The starting design is an antibody Fv that sits against a mostly helical patch of its target, a bacterial DUF2023 domain-containing protein.

Target: MKVFNHHLYEYEKGLRNLILHTTKSKHQDFMVRRLENKQIAYVIYPVSAKKINIFFGDQNCIEVIKKINKADLKAYTDEEDFILGIMLGYDRLKQCERYLQRKDQKAELKAV

Starting design: VH: EVTLKESGPALVKPTQTLTLTCTFSGFSLSTKGGVVGWIRQPPGKALEWLANIYKFAKEKYNPSLKNRLTISKDTSKNQVVLTMTNMDPVDTATYYCARQDDEGFSVWGQGTMVTVSS VL: DIQMTQSPSSLSASVGDRVTITCLASEDIYELLAWYQQKPGKAPKLLIYAANNLASGVPSRFSGSGSGTDYTLTISSLQPEDFATYYCQQYLSLPDTFGGGTKVEIK

Predicted complex (target, then binder):
């Protein structure tokens, strides 16, 4: 609860454009109610039987997540992972470095 | 100023389908958001939540009522409609619609008494 | 489902008395608890939200407290208009559930 409320505060202050929050499935109803009342765009994917990933924030960011349409973040392509990191507000240069490392690892595996 | 008002039949026969309409003003599900719920109260008994309708999320229903409930909205008319199938005398109650915000069910309709009797 | 156990089911009190009503949740509800007042023939009225916050227009003689599973509504000095039935409600997870109610009657 406190983590979700803190994320919501940061979004409302304009500090972040997209939030990803992993939480218990049984807390989903409260979070949905809160986001609906504030008219904040969101999308929810299951992580397991008891956990969810909830994305909320700018409507365009949420539309990008919906276009990707993958519940499992490990199934994101290197490009999708990069887009996500940028939208989440991670350091842009570190996200570029991460992208290149993932591409290099895949190139090495193919060359074997 | 937010207001809600329930309308529908006062008397329903067993096995019939009940249709209740909640007409509201002072907010809109299409432009302002919010959650509208239905709650019932049998005479002399506690409150029971029935269903919620949202702007974005799929409707939610009390699982104890085993698919008897359908909730829908007409945002152009500021209306929410509850349908309850296979009515039984135990479903005799006052039915309320209410807006749920961050403070809970903060605004209620006056309620409509529905009697299920042959 | 989260069960709400409310006690007592009824009580008799005089004007000026301090009244305490208890609500127990079957699991932690993270202070997502509301209290409602209902008079005969009327819709419920929200008194307290988030366990301890007064709703708009509610007199300061009403207060809420509690955390975890244990919650309390207190009326510090009962007034004639406070004779009613009181309900707690959790709103952490659906189905939203209400306590059985506490009827406060004139002694």
């Amino acid at each position: 609860m406190k983590v979700f409320n803190h994320h919501l505060y940061e979004y409302e202050k304009g500090l972040r454009n997209l939030i990803l929050h992993t939480t218990k499935s049984k807390h989903q109803d409260f979070m949905v109610r809160r986001l609906e009342n504030k008219q904040i765009a969101y999308v929810i994917y299951p992580v397991s039987a008891k956990k969810i990933n909830i994305f909320f924030g700018d409507q365009n960011c949420i539309e990008v997540i919906k276009k990707i349409n993958k519940a499992d973040l490990k199934a994101y392509t290197d490009e999708e992972d990069f887009i996500l990191g940028i939208m989440l507000g991670y350091d842009r240069l570190k996200q570029c470095e991460r992208y290149l490392q993932r591409k290099d690892q895949k190139a090495e595996l193919k060359a074997v | 100023e937010v207001t809600l008002k329930e309308s529908g039949p006062a008397l329903v026969k067993p096995t019939q389908t009940l249709t209740l309409t909640c007409t509201f003003s002072g907010f809109s599900l299409s432009t302002k958001g919010g959650v509208v719920g239905w709650i019932r109260q049998p005479p002399g008994k506690a409150l029971e939540w029935l269903a919620n309708i949202y702007k974005f999320a799929k409707e939610k229903y009390n699982p104890s009522l085993k698919n008897r409930l359908t909730i829908s909205k007409d945002t152009s008319k500021n209306q929410v409609v509850l349908t309850m199938t296979n009515m039984d005398p135990v479903d005799t109650a006052t039915y309320y619609c209410a807006r749920q915000d961050d403070e809970g069910f903060s605004v209620w309709g006056q309620g409509t008494m529905v009697t299920v009797s042959s | 489902d989260i069960q709400m156990t409310q006690s007592p089911s009824s009580l008799s009190a005089s004007v000026g008395d301090r009244v305490t009503i208890t609500c127990l949740a079957s699991e932690d509800i993270y202070e997502l608890l509301a209290w409602y007042q209902q008079k005969p023939g009327k819709a419920p009225k929200l008194l307290i939200y988030a366990a301890n916050n007064l709703a708009s227009g509610v007199p300061s003689r009403f207060s809420g407290s509690g955390s975890g599973t244990d919650y309390t509504l207190t009326i510090s000095s009962l007034q004639p208009e406070d004779f009613a039935t009181y309900y707690c409600q959790q709103y952490l997870s659906l189905p939203d559930t209400f306590g059985g109610g506490t009827k406060v009657e004139i002694k």

All structures and binding effects here come from computation, not experiment. Numbering runs sequentially along each chain; antibody residues are marked heavy or light, and unmarked residues belong to the target.

Heavy CDR1 and CDR2 gather around Glu36 and Gln39, heavy CDR3 meets Arg33 and Arg34, and the light chain covers Lys26, His27, Asp29 and Phe30. Each round alters the template, meaning the best design so far.

## Round 1

Q: Light Leu32 rests on Phe30, and light Ser93 grazes Lys26 and Asp29. What do light Leu32Pro and Ser93Lys do?

A: The variant is far inferior by the score. It has no reliable pose, so contacts cannot explain why.

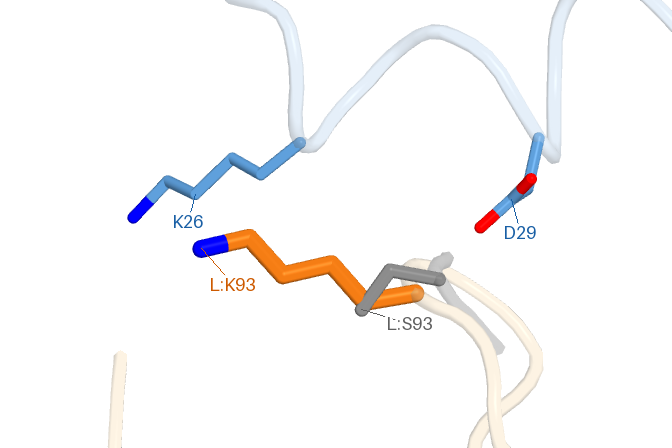
Light Ser93Lys overlaid on the template's pose near Lys26 and Asp29, with the old side chain gray, the new orange and target residues blue. Only one of the repeated predictions is pictured each time, with dashes for its possible hydrogen bonds; only those that persist from model to model count as bonds in the text.

## Round 2

Q: Heavy Gly33 skims Glu36 and Gln39; light Leu92 contacts His27 and hydrogen-bonds to Phe30, backbone to backbone. How do heavy Gly33Met and light Leu92Phe fare?

A: Superior by the score, this becomes the template. Light Phe92 lies against Lys26 and His27, while heavy Met33 only brushes Gln39. Heavy Phe56 gains Ile40 and Ala41, though heavy CDR1 loses its backbone bonds to Gln39. The new ring may cover its patch better, but neither substitution is tested alone.

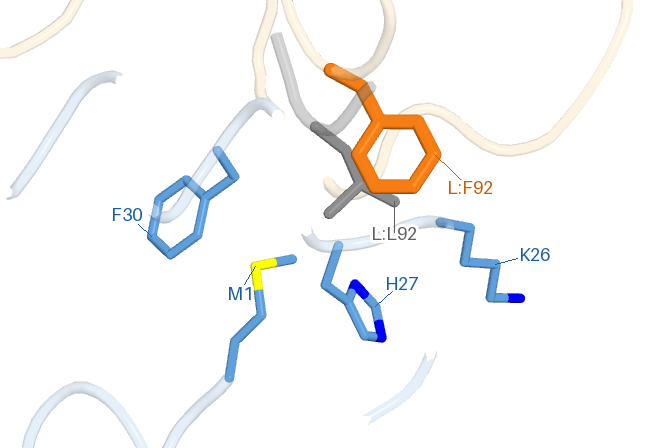
Light Leu92Phe with Met1, Lys26, His27 and Phe30.

## Round 3

Q: Light Leu32 meets Phe30, and light Leu94 holds Asp29 through packing and a backbone hydrogen bond. What follows from light Leu32Phe and Leu94Asn?

A: By the score, the result is far inferior. Those contacts persist and light Asn94 adds a hydrogen bond to Arg33, leaving the drop unexplained.

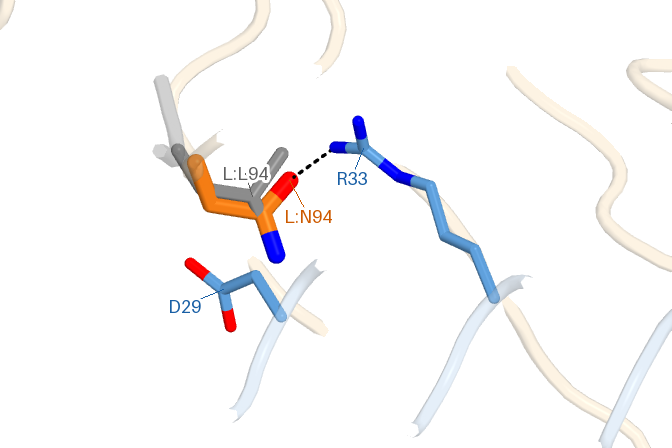
Light Leu94Asn with Asp29 and Arg33.

## Round 4

Q: Heavy Tyr54 lies against Val32 and Glu36; heavy Asp102 now only grazes Arg33, Arg34 and Asn37. What about heavy Tyr54Val and Asp102Ser?

A: This pair is far inferior by the score, and its pose is uncertain. Valine may be too short to replace the ring.

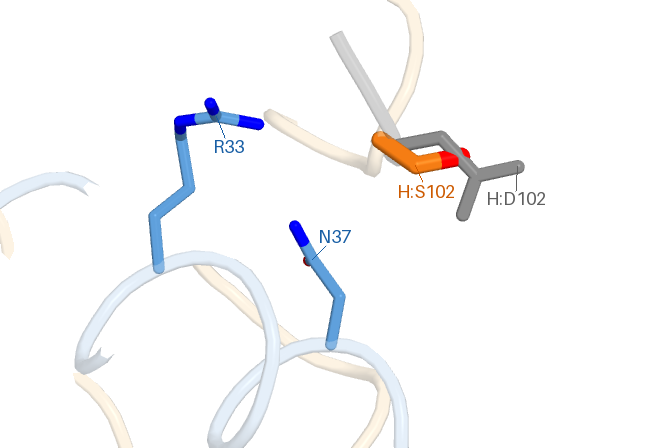
Heavy Asp102Ser overlaid on the template's pose near Arg33 and Asn37.

## Round 5

Q: Heavy Tyr54His changes the ring on Val32 and Glu36, and light Ser93Lys replaces a residue skimming Asp29. What happens?

A: The design is far inferior by the score. No dependable pose emerges, and either substitution could be responsible.

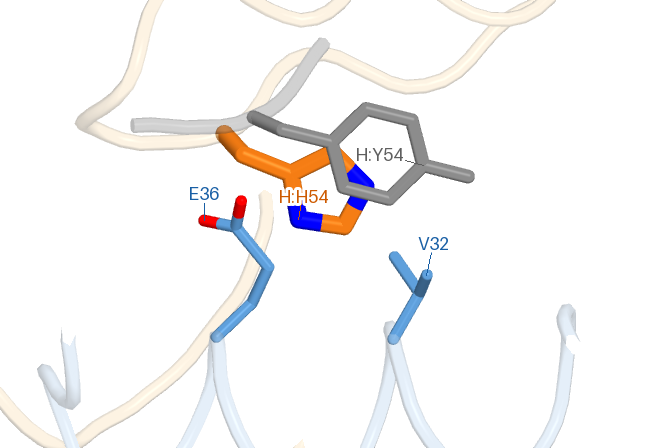
Heavy Tyr54His overlaid on the template's pose near Val32 and Glu36.

## Round 6

Q: Heavy Tyr54Gly removes that same ring, while heavy Glu103Asp shortens an acid grazing Arg34. How does this compare?

A: It is far inferior by the score. Heavy Asp103 forms a salt bridge with Arg34, but heavy Gly54 loses Val32 and scarcely reaches Glu36. The lost packing probably outweighs the bridge.

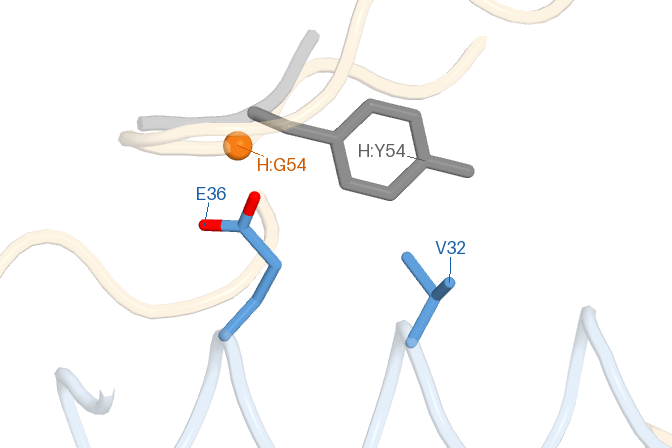
Heavy Tyr54Gly with Val32 and Glu36.

## Round 7

Q: Heavy Gly34 brushes Glu36, Asn37 and Gln39, and heavy Glu103 brushes Arg34. What comes of heavy Gly34Phe and Glu103Trp?

A: The variant is far inferior by the score and cannot be placed reliably. Added bulk or lost charge may be the cause.

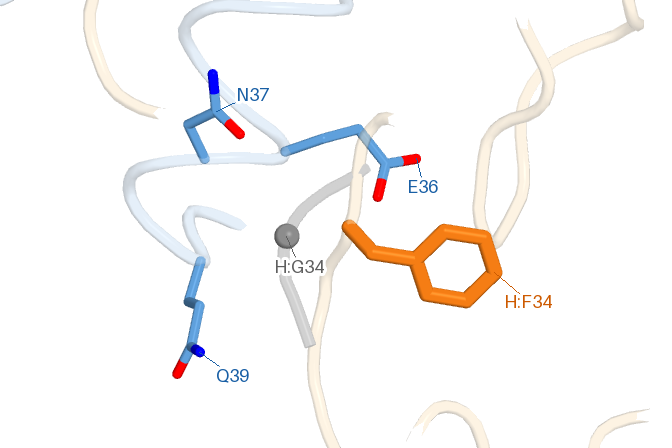
Heavy Gly34Phe with Glu36, Asn37 and Gln39.

## Round 8

Q: Heavy Gln100 leans on Arg33, and heavy Asp101 skims Arg33 and Asn37. What do heavy Gln100Glu and Asp101Glu bring?

A: The pair is superior by the score and enters the template. Heavy Glu100 makes a salt bridge with Arg33 and a hydrogen bond to Asn37, which heavy Glu101 only grazes. Pairing an acid with the arginine is the likeliest benefit, although the substitutions are not separated.

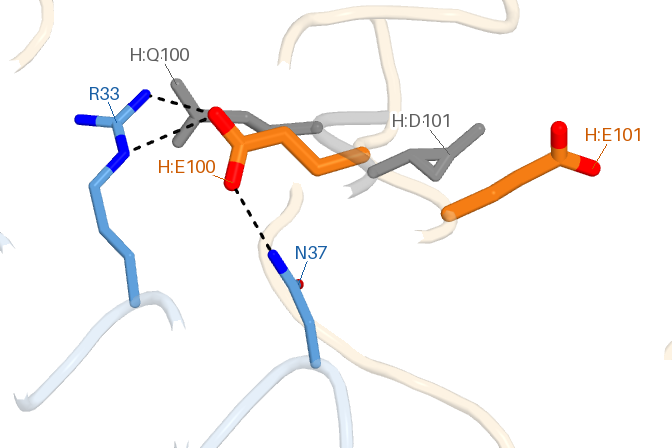
Heavy Gln100Glu and Asp101Glu with Arg33 and Asn37.

## Round 9

Q: Heavy Ala57 has backbone hydrogen bonds with Glu36 and Tyr42; heavy Ser106 has no lasting target contact. How do heavy Ala57Asn and Ser106Glu perform?

A: They are about level by the score, so the template stays. Heavy Asn57 keeps the Glu36 bond and trades the other for packing against Val32 and Tyr42, perhaps an even exchange. Heavy Glu106 remains unengaged.

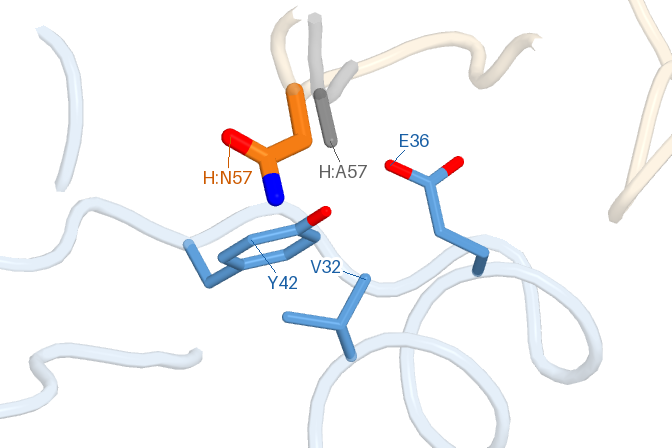
Heavy Ala57Asn with Val32, Glu36 and Tyr42.

## Round 10

Q: Backbone hydrogen bonds link heavy Ala57 to Glu36 and Tyr42, and heavy Asp102 to Asn37. What about heavy Ala57Phe and Asp102Asn?

A: By the score, this is far inferior. Heavy Phe57 presses on Glu36, Gln39 and Tyr42 without the backbone bonds, and heavy Asn102 hydrogen-bonds to Lys38. The pose shifts, possibly to accommodate the ring, and heavy Tyr54 loses Val32.

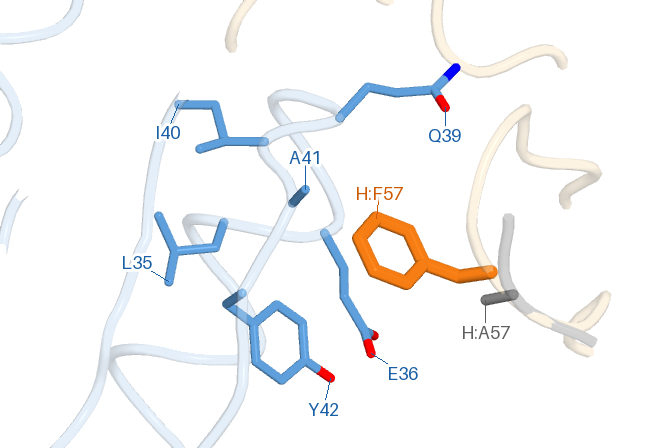
Heavy Ala57Phe near Glu36, Gln39 and Tyr42, with the template overlaid on the new pose.

## Round 11

Q: Heavy Tyr54 covers Val32 and Glu36, while heavy Phe105 just reaches Arg33. Where do heavy Tyr54Asn and Phe105Arg lead?

A: To a design far inferior by the score, with no trustworthy pose. Losing the tyrosine ring and putting positive charge near Arg33 could both hurt.

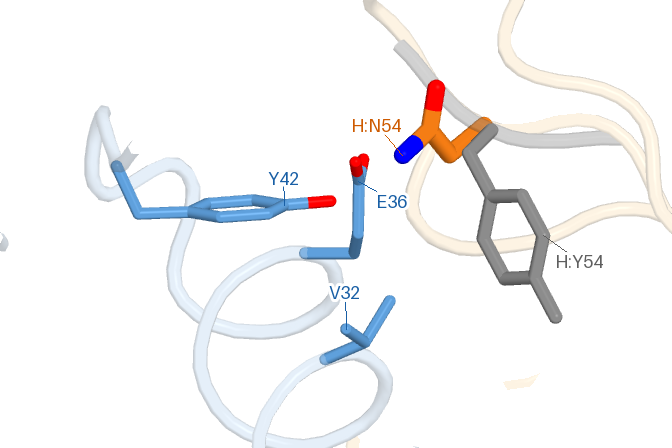
Heavy Tyr54Asn overlaid on the template's pose near Val32, Glu36 and Tyr42.

## Round 12

Q: Heavy Gly34 skims Glu36, Asn37 and Gln39, and light Leu32 rests on Phe30. What do heavy Gly34His and light Leu32Val do?

A: The result is superior by the score, and both carry forward. Heavy His34 only brushes Asn37 and Gln39, and light Val32 keeps Phe30. The benefit may be indirect: heavy Met33 gains a backbone hydrogen bond to Gln39, heavy Glu100 settles against Arg33, and heavy Asp102 forms a salt bridge with Lys38.

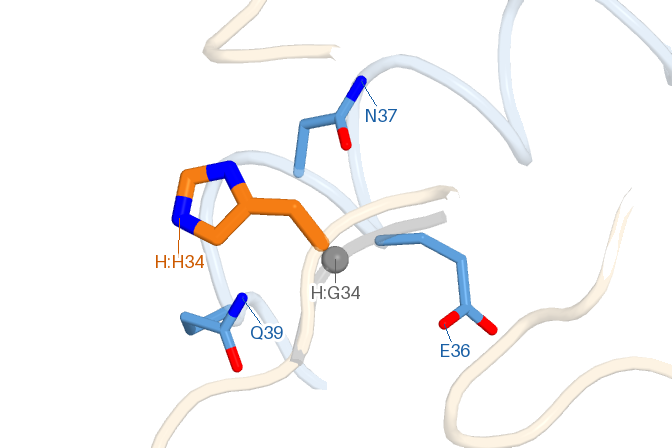
Heavy Gly34His with Glu36, Asn37 and Gln39.

## Round 13

Q: Light Tyr91 contacts Phe30 and Arg33; light Phe92 covers Met1, Lys26 and His27. How do light Tyr91Pro and Phe92Met fare?

A: They are inferior by the score. Light Pro91 replaces packing with a backbone hydrogen bond to Arg33, light Met92 exchanges Lys26 for Phe30, and heavy Asp102 loses its salt bridges. The rings may help seat both chains.

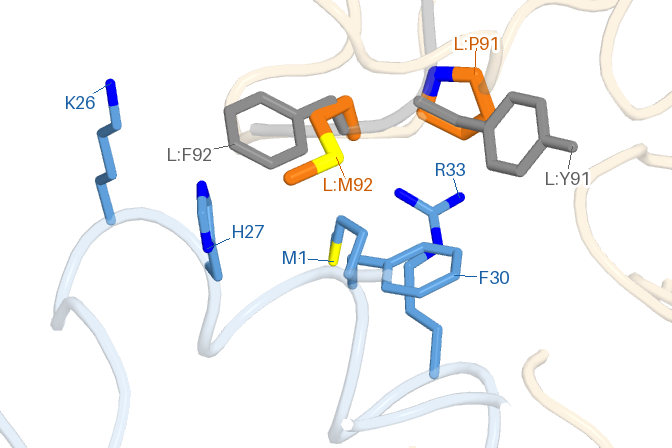
Light Tyr91Pro and Phe92Met with Met1, Lys26, His27, Phe30 and Arg33.

## Round 14

Q: Heavy Asn52 grazes Arg33; heavy Glu103 now lies against Phe30 and forms a salt bridge with Arg34. What follows from heavy Asn52Tyr and Glu103Tyr?

A: By the score, the variant is inferior. Heavy Tyr52 gains packing and a hydrogen bond at Arg33, but heavy Val35 and Glu100 lose their packing there, and heavy Tyr103 disengages. Crowding and the lost bridge are plausible causes.

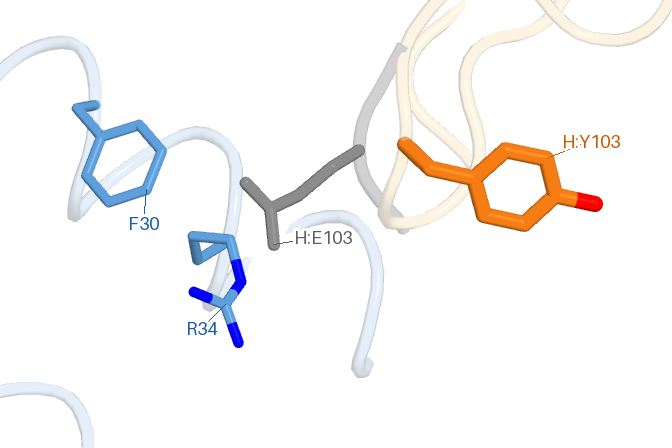
Heavy Glu103Tyr with Phe30 and Arg34.

## Round 15

Q: Heavy Asp102 pairs with Arg34 and Lys38 and bonds to Asn37; light Phe92 covers Met1, Lys26 and His27. What about heavy Asp102Phe and light Phe92Leu?

A: This design is far inferior by the score. It docks differently, with heavy Phe102 against Tyr9 and Glu12, and light Leu92 against Phe30, Arg33 and Arg34. Since the starting pose accommodates that leucine, replacing the acid is the likelier cause.

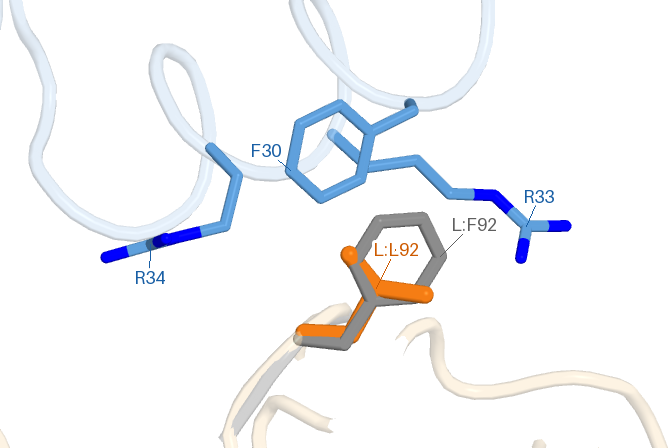
Light Phe92Leu near Phe30, Arg33 and Arg34, with the template overlaid on the new pose.

## Round 16

Q: Heavy Tyr54Asn replaces the ring on Val32 and Glu36, and light Phe92Asn the ring on Met1, Lys26 and His27. What results?

A: A variant far inferior by the score, without a reliable pose. Small polar amides probably cannot supply the same packing surface.

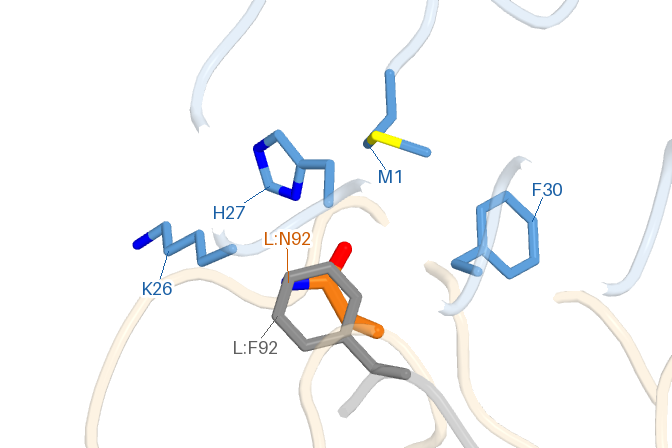
Light Phe92Asn with Met1, Lys26, His27 and Phe30.

## Round 17

Q: Heavy Phe56 lies against Glu36 and Tyr42, and heavy Asp102 engages Arg34, Asn37 and Lys38. How do heavy Phe56Leu and Asp102Ala compare?

A: The pair is inferior by the score. Heavy Leu56 preserves the ring's contacts, while heavy Ala102 keeps only the backbone bond to Asn37, suggesting that the missing salt bridges matter.

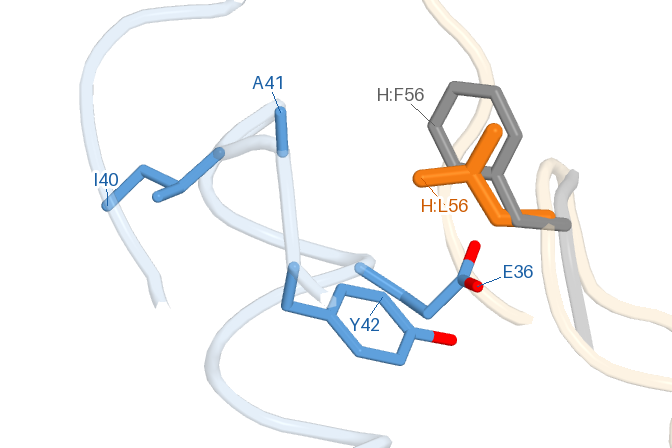
Heavy Phe56Leu with Glu36, Ile40, Ala41 and Tyr42.

## Round 18

Q: Heavy Lys55 has a backbone hydrogen bond with Glu36, and heavy Ser106 is unengaged. What do heavy Lys55Arg and Ser106Glu do?

A: By the score they are roughly equivalent to the template, which stays. Heavy Arg55 keeps that bond and adds one to Gln39, apparently worth little, while heavy Glu106 finds no steady partner.

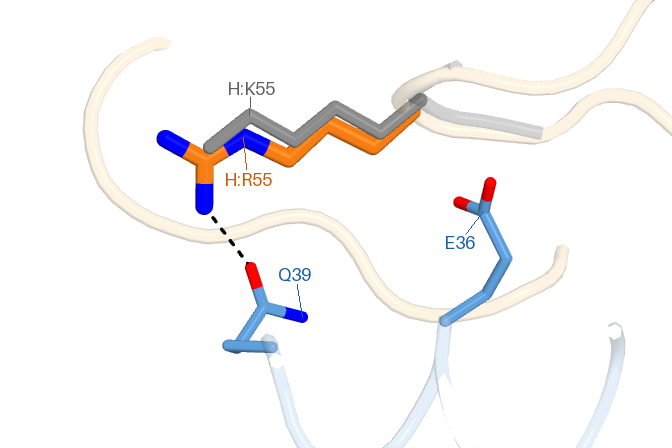
Heavy Lys55Arg with Glu36 and Gln39.

## What the target favors

The best design comes from round 12 and is far superior to the start by the score, with a confidently predicted interface. It carries heavy Gly33Met, Gly34His, Gln100Glu and Asp101Glu, plus light Leu32Val and Leu92Phe.

Final design: VH: EVTLKESGPALVKPTQTLTLTCTFSGFSLSTKMHVVGWIRQPPGKALEWLANIYKFAKEKYNPSLKNRLTISKDTSKNQVVLTMTNMDPVDTATYYCAREEDEGFSVWGQGTMVTVSS VL: DIQMTQSPSSLSASVGDRVTITCLASEDIYEVLAWYQQKPGKAPKLLIYAANNLASGVPSRFSGSGSGTDYTLTISSLQPEDFATYYCQQYFSLPDTFGGGTKVEIK

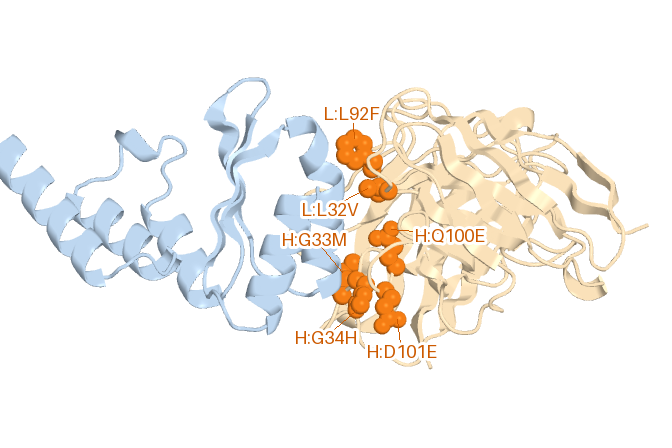
The final complex, with the target pale blue, the antibody pale orange and side chains that differ from the start as orange spheres.

The predictions favor acids at heavy 100, 102 and 103, facing the positive charges of Arg33, Arg34 and Lys38. Around them they favor aromatic packing: heavy Tyr54 on Val32 and Glu36, light Tyr91 on Phe30 and Arg33, and light Phe92 on Met1, Lys26 and His27. A modest aliphatic side chain at light 32 suits Phe30, while heavy 55 to 57 hold Glu36 through backbone hydrogen bonds.

Because substitutions come in pairs, these preferences are inferences. The predictions argue against replacing heavy Tyr54, neutralizing those acids or putting a large ring at heavy 57, even when the change brings a new hydrogen bond or salt bridge elsewhere.